# Designing a nanobody against a bacterial DUF1330 protein

The target is a bacterial DUF1330 domain-containing protein.

Target sequence: MTAPAYLLVEMKISDPERYKQYMAEAPAAVKAAGGEYLVRGGRHECLEGDWNPARVAMLRFPSYEAAKSFYDGQMYRAARVHRQDATDYFNMVLVEGVDAPV

Starting nanobody, numbered sequentially along the chain: QVQLVESGGGLVQAGGSLRLSCAASGFIDSILFEAWYRQAPGKEREWVAAILYEDDSTKYADSVKGRFTISRDNAKNTVYLQMNSLKPEDTAVYYCYVEGDSEYWGQGTQVTVSA

Predicted structure:
């Protein structure tokens, strides 16, 4: 069995019209790699500490390698163009998950 | 199926005020922004105001800056457009819009500003 992997994403949108185009195209690239969105701009709040993101996304992939292939693949590269200069920042971290829930 | 329902339209004298409301009938996920558009007779639909879901920042068309205010009440799941200092050229059908997991449009509410 292969542990799942996650993309943890935060961003601050400066150009919502361009970001809308990214939002329209990115899901196809995610699905093609066997991934799924778990969080996509949902409500959030800081319960402790100083991290206060503007917008959060979270994705799950069947493996670490699947997530890397998604990021490096042609479909995501095409979609990613639409978020160029549409955010003040965009941070994406790939994290290996546990093999079974704890 | 989620529906957007506008209310608060009507007839008002120039210089007057109206407050439009837009309520969603259910949950919309992945909201990017909410907005108001308007369409005057014989004209193309035009953007009026938007509020970004992530931080409530707002933007306005130049023709309404300083007169109109968009806001959101999360407890009531409702978006508002406060329209002050109304002019005859503000006469239009006003549409609520949500950009989320899909594009959502309301049916429109008529605003008529008499001279």
């Amino acid at each position: 069995m292969t542990a799942p992997a996650y993309l943890l994403v935060e961003m601050k949108i400066s150009d919502p019209e361009r970001y809308k185009q990214y939002m329209a195209e990115a899901p196809a690239a995610v699905k093609a790699a066997g991934g799924e969105y778990l969080v996509r701009g949902g409500r959030h709040e800081c319960l402790e500490g100083d991290w206060n993101p503007a917008r959060v996304a979270m994705l799950r992939f069947p493996s670490y390698e699947a997530a890397k292939s998604f990021y490096d693949g042609q479909m995501y590269r095409a979609a990613r163009v639409h978020r160029q200069d549409a955010t003040d920042y965009f941070n994406m971290v790939l994290v290996e998950g546990v093999d079974a829930p704890v | 199926q989620v529906q957007l329902v506008e209310s608060g339209g009507g007839l008002v004298q120039a210089g007057g005020s109206l407050r439009l409301s837009c309520a969603a009938s259910g949950f919309i996920d992945s909201i990017l922004f909410e907005a108001w558009y308007r369409q005057a007779p014989g004209k193309e639909r035009e953007w009026v105001a938007a509020i970004l879901y992530e931080d409530d920042s707002t933007k306005y068309a130049d023709s309404v800056k300083g007169r109109f205010t968009i806001s959101r009440d999360n407890a009531k799941n409702t978006v508002y457009l406060q329209m002050n200092s109304l002019k005859p050229e503000d006469t239009a059908v006003y549409y609520c819009y949500v950009e989320g997991d899909s594009e959502y449009w309301g049916q429109g509410t008529q605003v008529t500003v008499s001279a």

All structures and binding effects described here, however plausible, come from computation rather than measurement.

## Candidate 1: S30F, Y53T, Y97F

In the starting nanobody, S30 in CDR1 rests against target R40, Y53 in CDR2 grazes target G41, and Y97 in CDR3 grazes target K20. With all three replaced, the candidate is predicted to bind far more weakly. It has no reliable placement on the target, so no single substitution can be blamed.

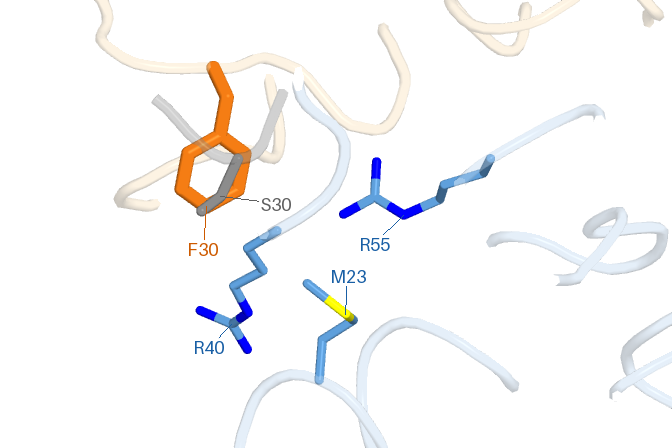
S30F is shown near target M23, R40 and R55, with the old side chain gray, the new one orange and target residues blue. In every panel, a dashed line is a polar contact in that particular model; the text goes by what most predictions agree on, which may be fewer bonds.

## Candidate 2: S30N, F33W, Y97F

Again from the start, S30 beside target R40 becomes asparagine and Y97 near target K20 loses its hydroxyl. F33, a CDR1 residue lying against target P16, grows to tryptophan. The predicted effect is strongly negative. The calculation finds no convincing complex, leaving the cause unclear.

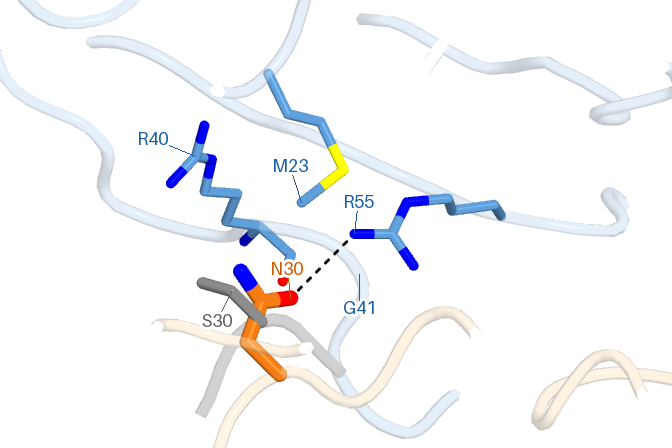
S30N is shown with target M23, R40, G41 and R55.

## Candidate 3: S30N, E54D, D101L

S30N now accompanies a shortening of E54 in CDR2, which hydrogen-bonds to the backbone of target I13 and contacts target A54 and R55. D101 in CDR3, which has no steady partner, becomes leucine. The calculation heavily disfavors this combination and cannot dock it reliably. A shorter acid might miss the backbone bond, but that is conjecture.

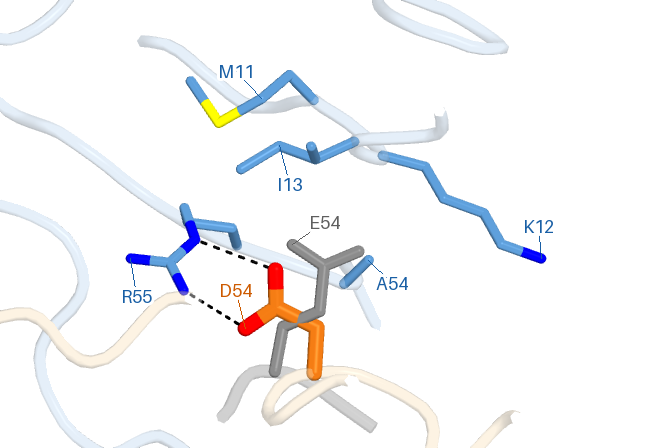
E54D is shown with target K12, I13, A54 and R55.

## Candidate 4: S30D, Y97D, E99Y

Aspartates replace S30, next to target R40, and Y97, at the edge of target K20. Tyrosine replaces E99, a CDR3 residue that forms a salt bridge with that lysine. The modelled interaction gets much weaker, and no dependable binding mode emerges. Placing acids near basic target residues is evidently not enough here.

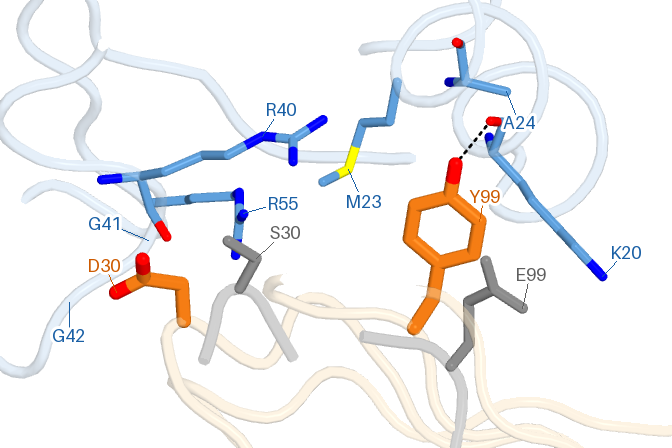
S30D and E99Y are shown with target K20, M23, R40 and R55.

## Candidate 5: F33W, E99M

This pair enlarges the ring against target P16 and swaps E99, a charged partner of target K20, for a neutral methionine. The result is a much poorer predicted binder. Its position on the target is uncertain, so contacts offer no explanation.

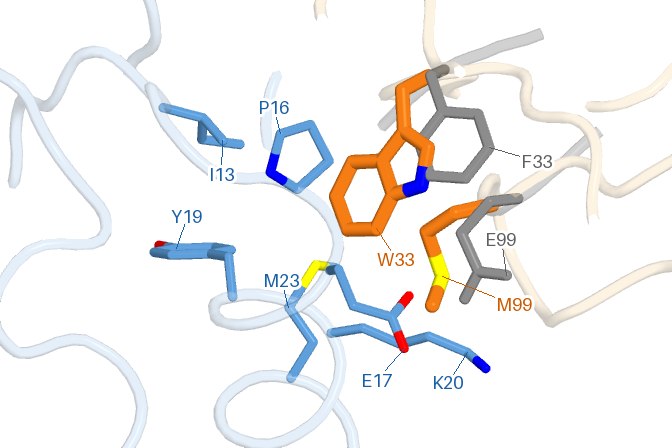
F33W and E99M are shown with target P16, Y19, K20 and M23.

## Candidate 6: F33W, Y53A

The larger ring beside target P16 is now paired with removal of the Y53 ring, which only brushes target G41. Predicted binding is far weaker, again without a trustworthy complex. Y53 may help shape its loop, though neither substitution at this position was made alone. The start remains the best design so far.

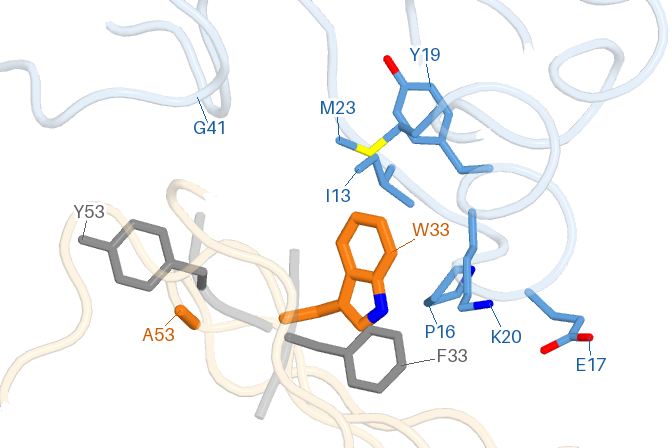
F33W and Y53A are shown with target P16, Y19, K20, M23 and G41.

## Candidate 7: L32A, F33W, E54D

L32 in CDR1, which lies against target K20 and M23, shrinks to alanine while its neighbor F33, on target P16, grows. E54, bonded to the target I13 backbone, is shortened. This candidate is predicted to bind more tightly, and all three substitutions carry forward.

The nanobody shifts. A32 barely reaches the target, while W33 spreads across target I13 and the helical residues P16, Y19, K20 and M23. D54 trades the backbone bond for a salt bridge with target K12, and framework Y37 gains a hydrogen bond to target E17. Binder S30 moves from target R40 to G41, and binder I31 loses its bond to target R55.

Every earlier candidate with W33 kept L32. Alanine plausibly makes room for the broad indole to cover the surface leucine occupied, although E54D may also contribute.

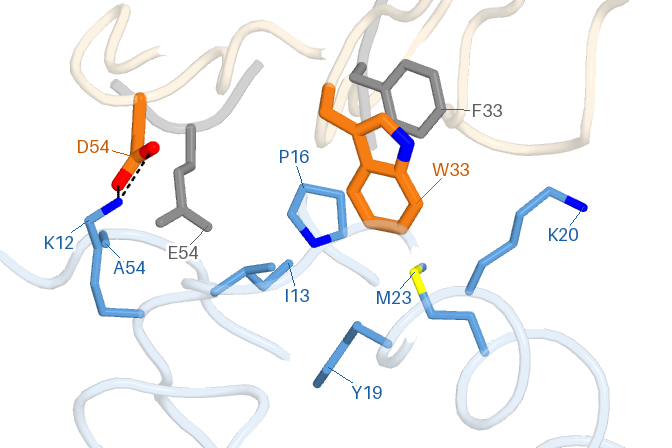
E54D and F33W are shown with target K12, I13, P16, Y19, K20 and M23.

## Candidate 8: L52M, D101L

In the best design so far, L52 in CDR2 contacts target P16, and D101 just reaches target R40. The calculation favors replacing them, and both substitutions are kept.

M52 touches target I13 as well as P16. L101 lies along target R40 and bonds to it through its own backbone, while binder K59 gains contact with target S14 and P16. Flexible methionine may fit the nonpolar patch better, and leucine can cover the hydrocarbon portion of arginine. Their shares of the gain cannot be separated.

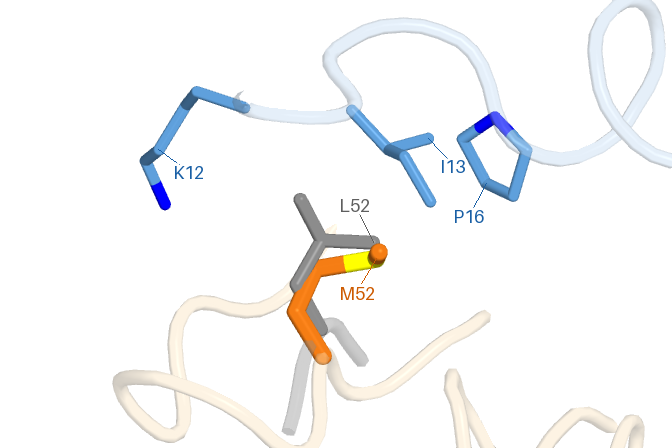
L52M is shown with target K12, I13 and P16.

## Candidate 9: W33F, K59T

W33, spanning the target helix and I13, reverts to phenylalanine. Threonine replaces K59 in CDR2, which hydrogen-bonds to the backbone of target S14 and leans on P16. The predicted effect is negative, so candidate 8 stands.

F33 retains only target P16 and K20, and T59 scarcely reaches the lysine's former partners. Both smaller side chains probably leave useful surface uncovered.

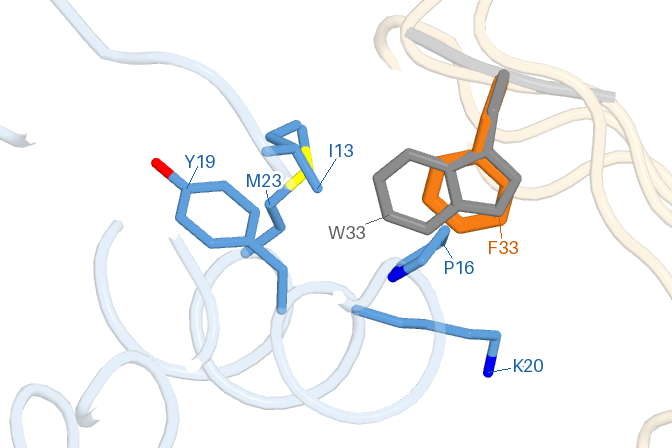
W33F is shown with target I13, P16, Y19, K20 and M23.

## Candidate 10: A32D, D54I

An acid replaces A32, which skims target R55. Isoleucine replaces D54, which pairs with target K12 and contacts target A54. The modelled interaction gets weaker, and neither change is kept.

D32 does form a salt bridge with target R55, but I54 loses the one with K12. Binder W33 also loses target Y19, and binder K59 loosens against target S14 and P16. The new charge pair apparently fails to repay these losses.

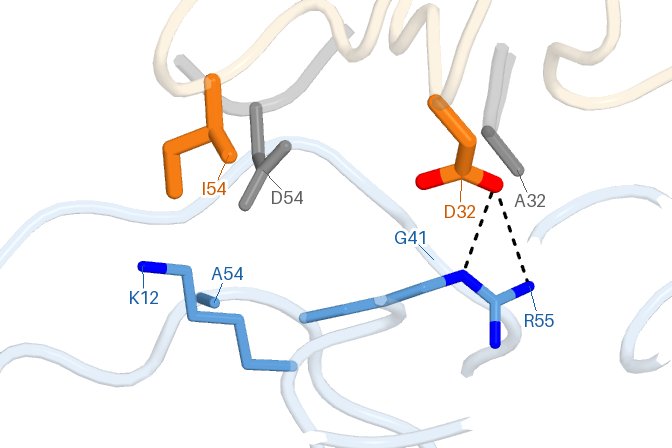
D54I and A32D are shown with target K12, G41, A54 and R55.

## Candidate 11: D55N, E103D

D55 in CDR2 forms a salt bridge with target K12, and E103 in CDR3 forms one with target K20. The first is neutralized and the second shortened. The candidate is predicted to bind much more weakly and has no settled placement. Chemically modest changes may thus matter greatly when they alter a salt bridge's charge or reach.

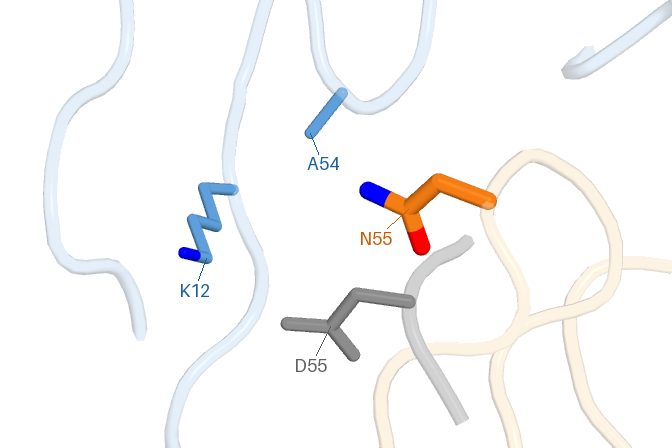
D55N is shown with target K12 and A54.

## Candidate 12: D54S, D55T, E103Q

Neutral polar residues replace D54 and D55, both paired with target K12, and E103, paired with target K20. This is strongly disfavored by the calculation, which yields no credible complex. A likely reason is that hydroxyls and amides cannot supply the charge attraction these lysines had.

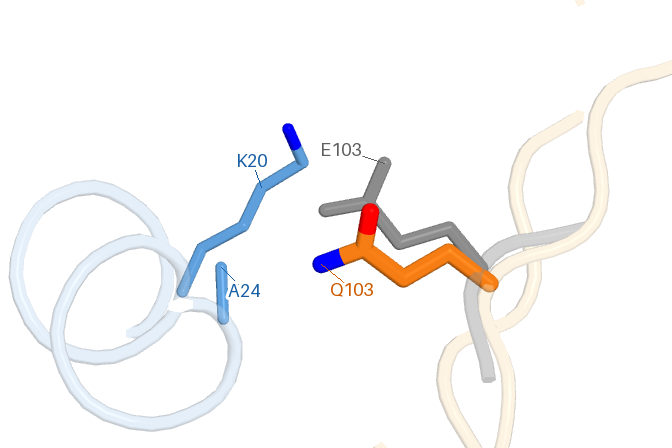
E103Q is shown laid onto the earlier design's pose, with target K20 and A24.

## Candidate 13: Y97F, E99M

Still working from candidate 8, Y97 loses its hydroxyl where it lies against target K20. E99, which now rests on target M23, becomes methionine. This is a better predicted binder and becomes the best design so far.

Both residues keep their partners, so the contacts alone do not explain the gain. Nonpolar side chains may better suit methionine and the hydrocarbon stem of lysine. Context also seems to matter: when E99M appeared in candidate 5, it replaced a salt bridge that has since disappeared.

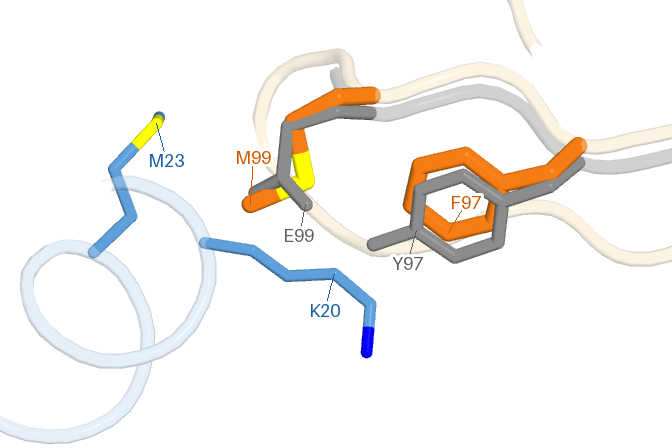
E99M and Y97F are shown with target K20 and M23.

## Candidate 14: D55N, F97T

D55, paired with target K12, loses its charge, and F97, against target K20, loses its ring. The predicted effect is large and negative.

Neither N55 nor T97 holds a steady target contact, and binder K59 loses its bond to target S14. CDR1 gains hydrogen bonds to target R40 and R55, but these apparently cannot replace the grip on the two lysines.

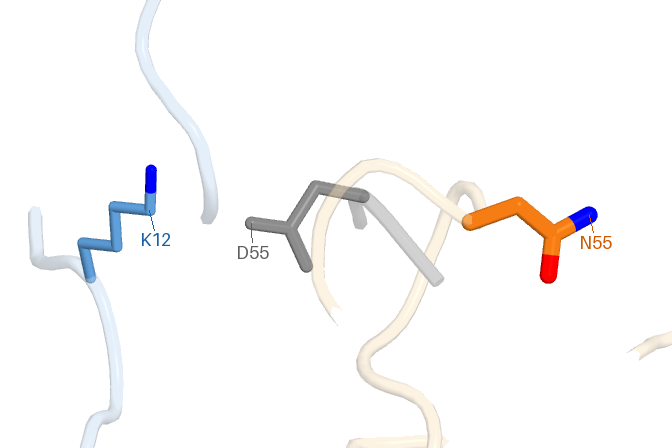
D55N is shown with target K12.

## Candidate 15: S30R, D55S, F97G

Arginine replaces S30, which sits against target G41. Serine replaces the K12 partner D55, and glycine removes the F97 ring from target K20. The modelled interaction becomes far weaker, with no reliable arrangement of the chains. Losing both lysine contacts could suffice, and a positive charge near target R40 may add repulsion.

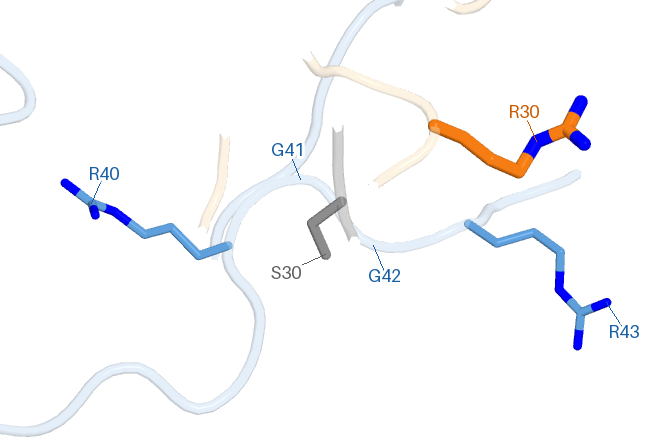
S30R is shown laid onto the earlier design's pose, with target R40, G41, G42 and R43.

## Candidate 16: K59I, G100S

Isoleucine replaces K59, which bonds to the target S14 backbone and contacts P16. G100 in CDR3, only just touching target M23, becomes serine. This candidate is a far poorer predicted binder.

I59 keeps target P16 but cannot form the hydrogen bond, echoing the loss with threonine. S100 remains marginal, yet neighboring L101 loses its backbone bond to target R40. Replacing glycine may restrict the loop, so either substitution could contribute.

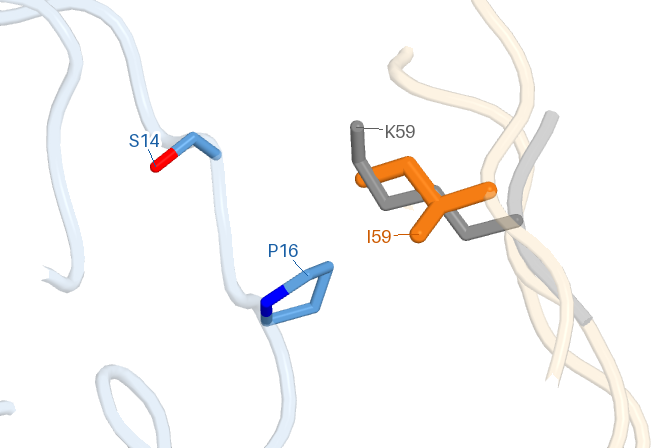
K59I is shown with target S14 and P16.

## Candidate 17: S30T, F97D

S30, against target G41, gains a methyl group, and F97, against target K20, becomes an acid. The calculation disfavors the pair by a wide margin.

T30 keeps its contact, and D97 forms a salt bridge with target K20, which also gains a hydrogen bond from binder Y37. However, the ring's packing is gone, as is the bond from binder L101 to target R40. With E103 already supplying a countercharge, position 97 probably serves better as an aromatic surface.

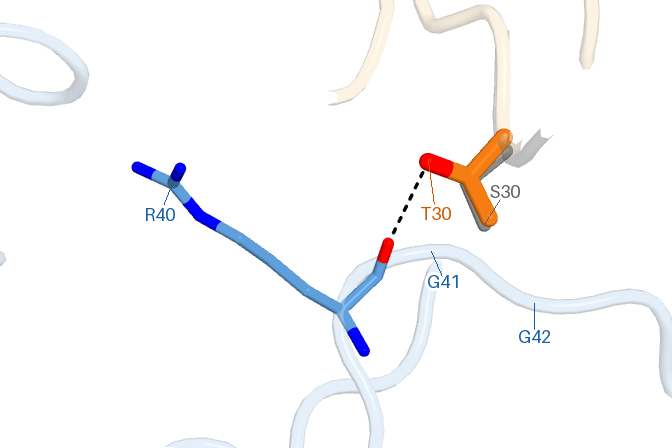
S30T is shown with target R40, G41 and G42.

## The final design

Candidate 13 is the best overall, carrying L32A, F33W, L52M, E54D, Y97F, E99M and D101L. It is predicted to bind far more tightly than the start, with a confidently modelled interface.

Final sequence: QVQLVESGGGLVQAGGSLRLSCAASGFIDSIAWEAWYRQAPGKEREWVAAIMYDDDSTKYADSVKGRFTISRDNAKNTVYLQMNSLKPEDTAVYYCFVMGLSEYWGQGTQVTVSA

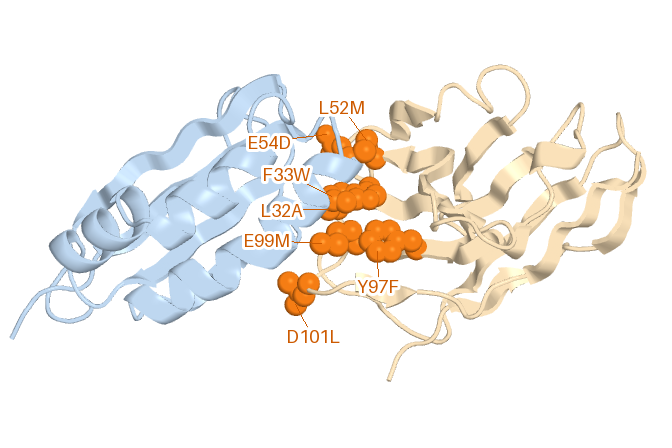
The final complex is shown with the target pale blue, the binder pale orange and side chains that differ from the start as orange spheres.

## What this target wants from a binder

The predictions favor nonpolar coverage of the target's helix and nearby I13. Binder W33 is central, with a small residue at 32 beside it. M52 covers target I13 and P16, F97 lies against target K20, and M99 meets target M23.

Around this patch, they favor acids at binder positions 54 and 55 for target K12, and glutamate at 103 for target K20. Binder K59 reaches the target S14 backbone, L101 engages target R40, and framework Y37 and W47 meet target E17.

The calculations argue against neutralizing those acids, removing the ring at 97, shortening K59, or combining W33 with L32. No candidate altering binder S30, Y53 or G100 improves, and new salt bridges from positions 32 or 97 do not offset accompanying losses. Because every substitution was tried alongside others, these preferences are best supported as combinations.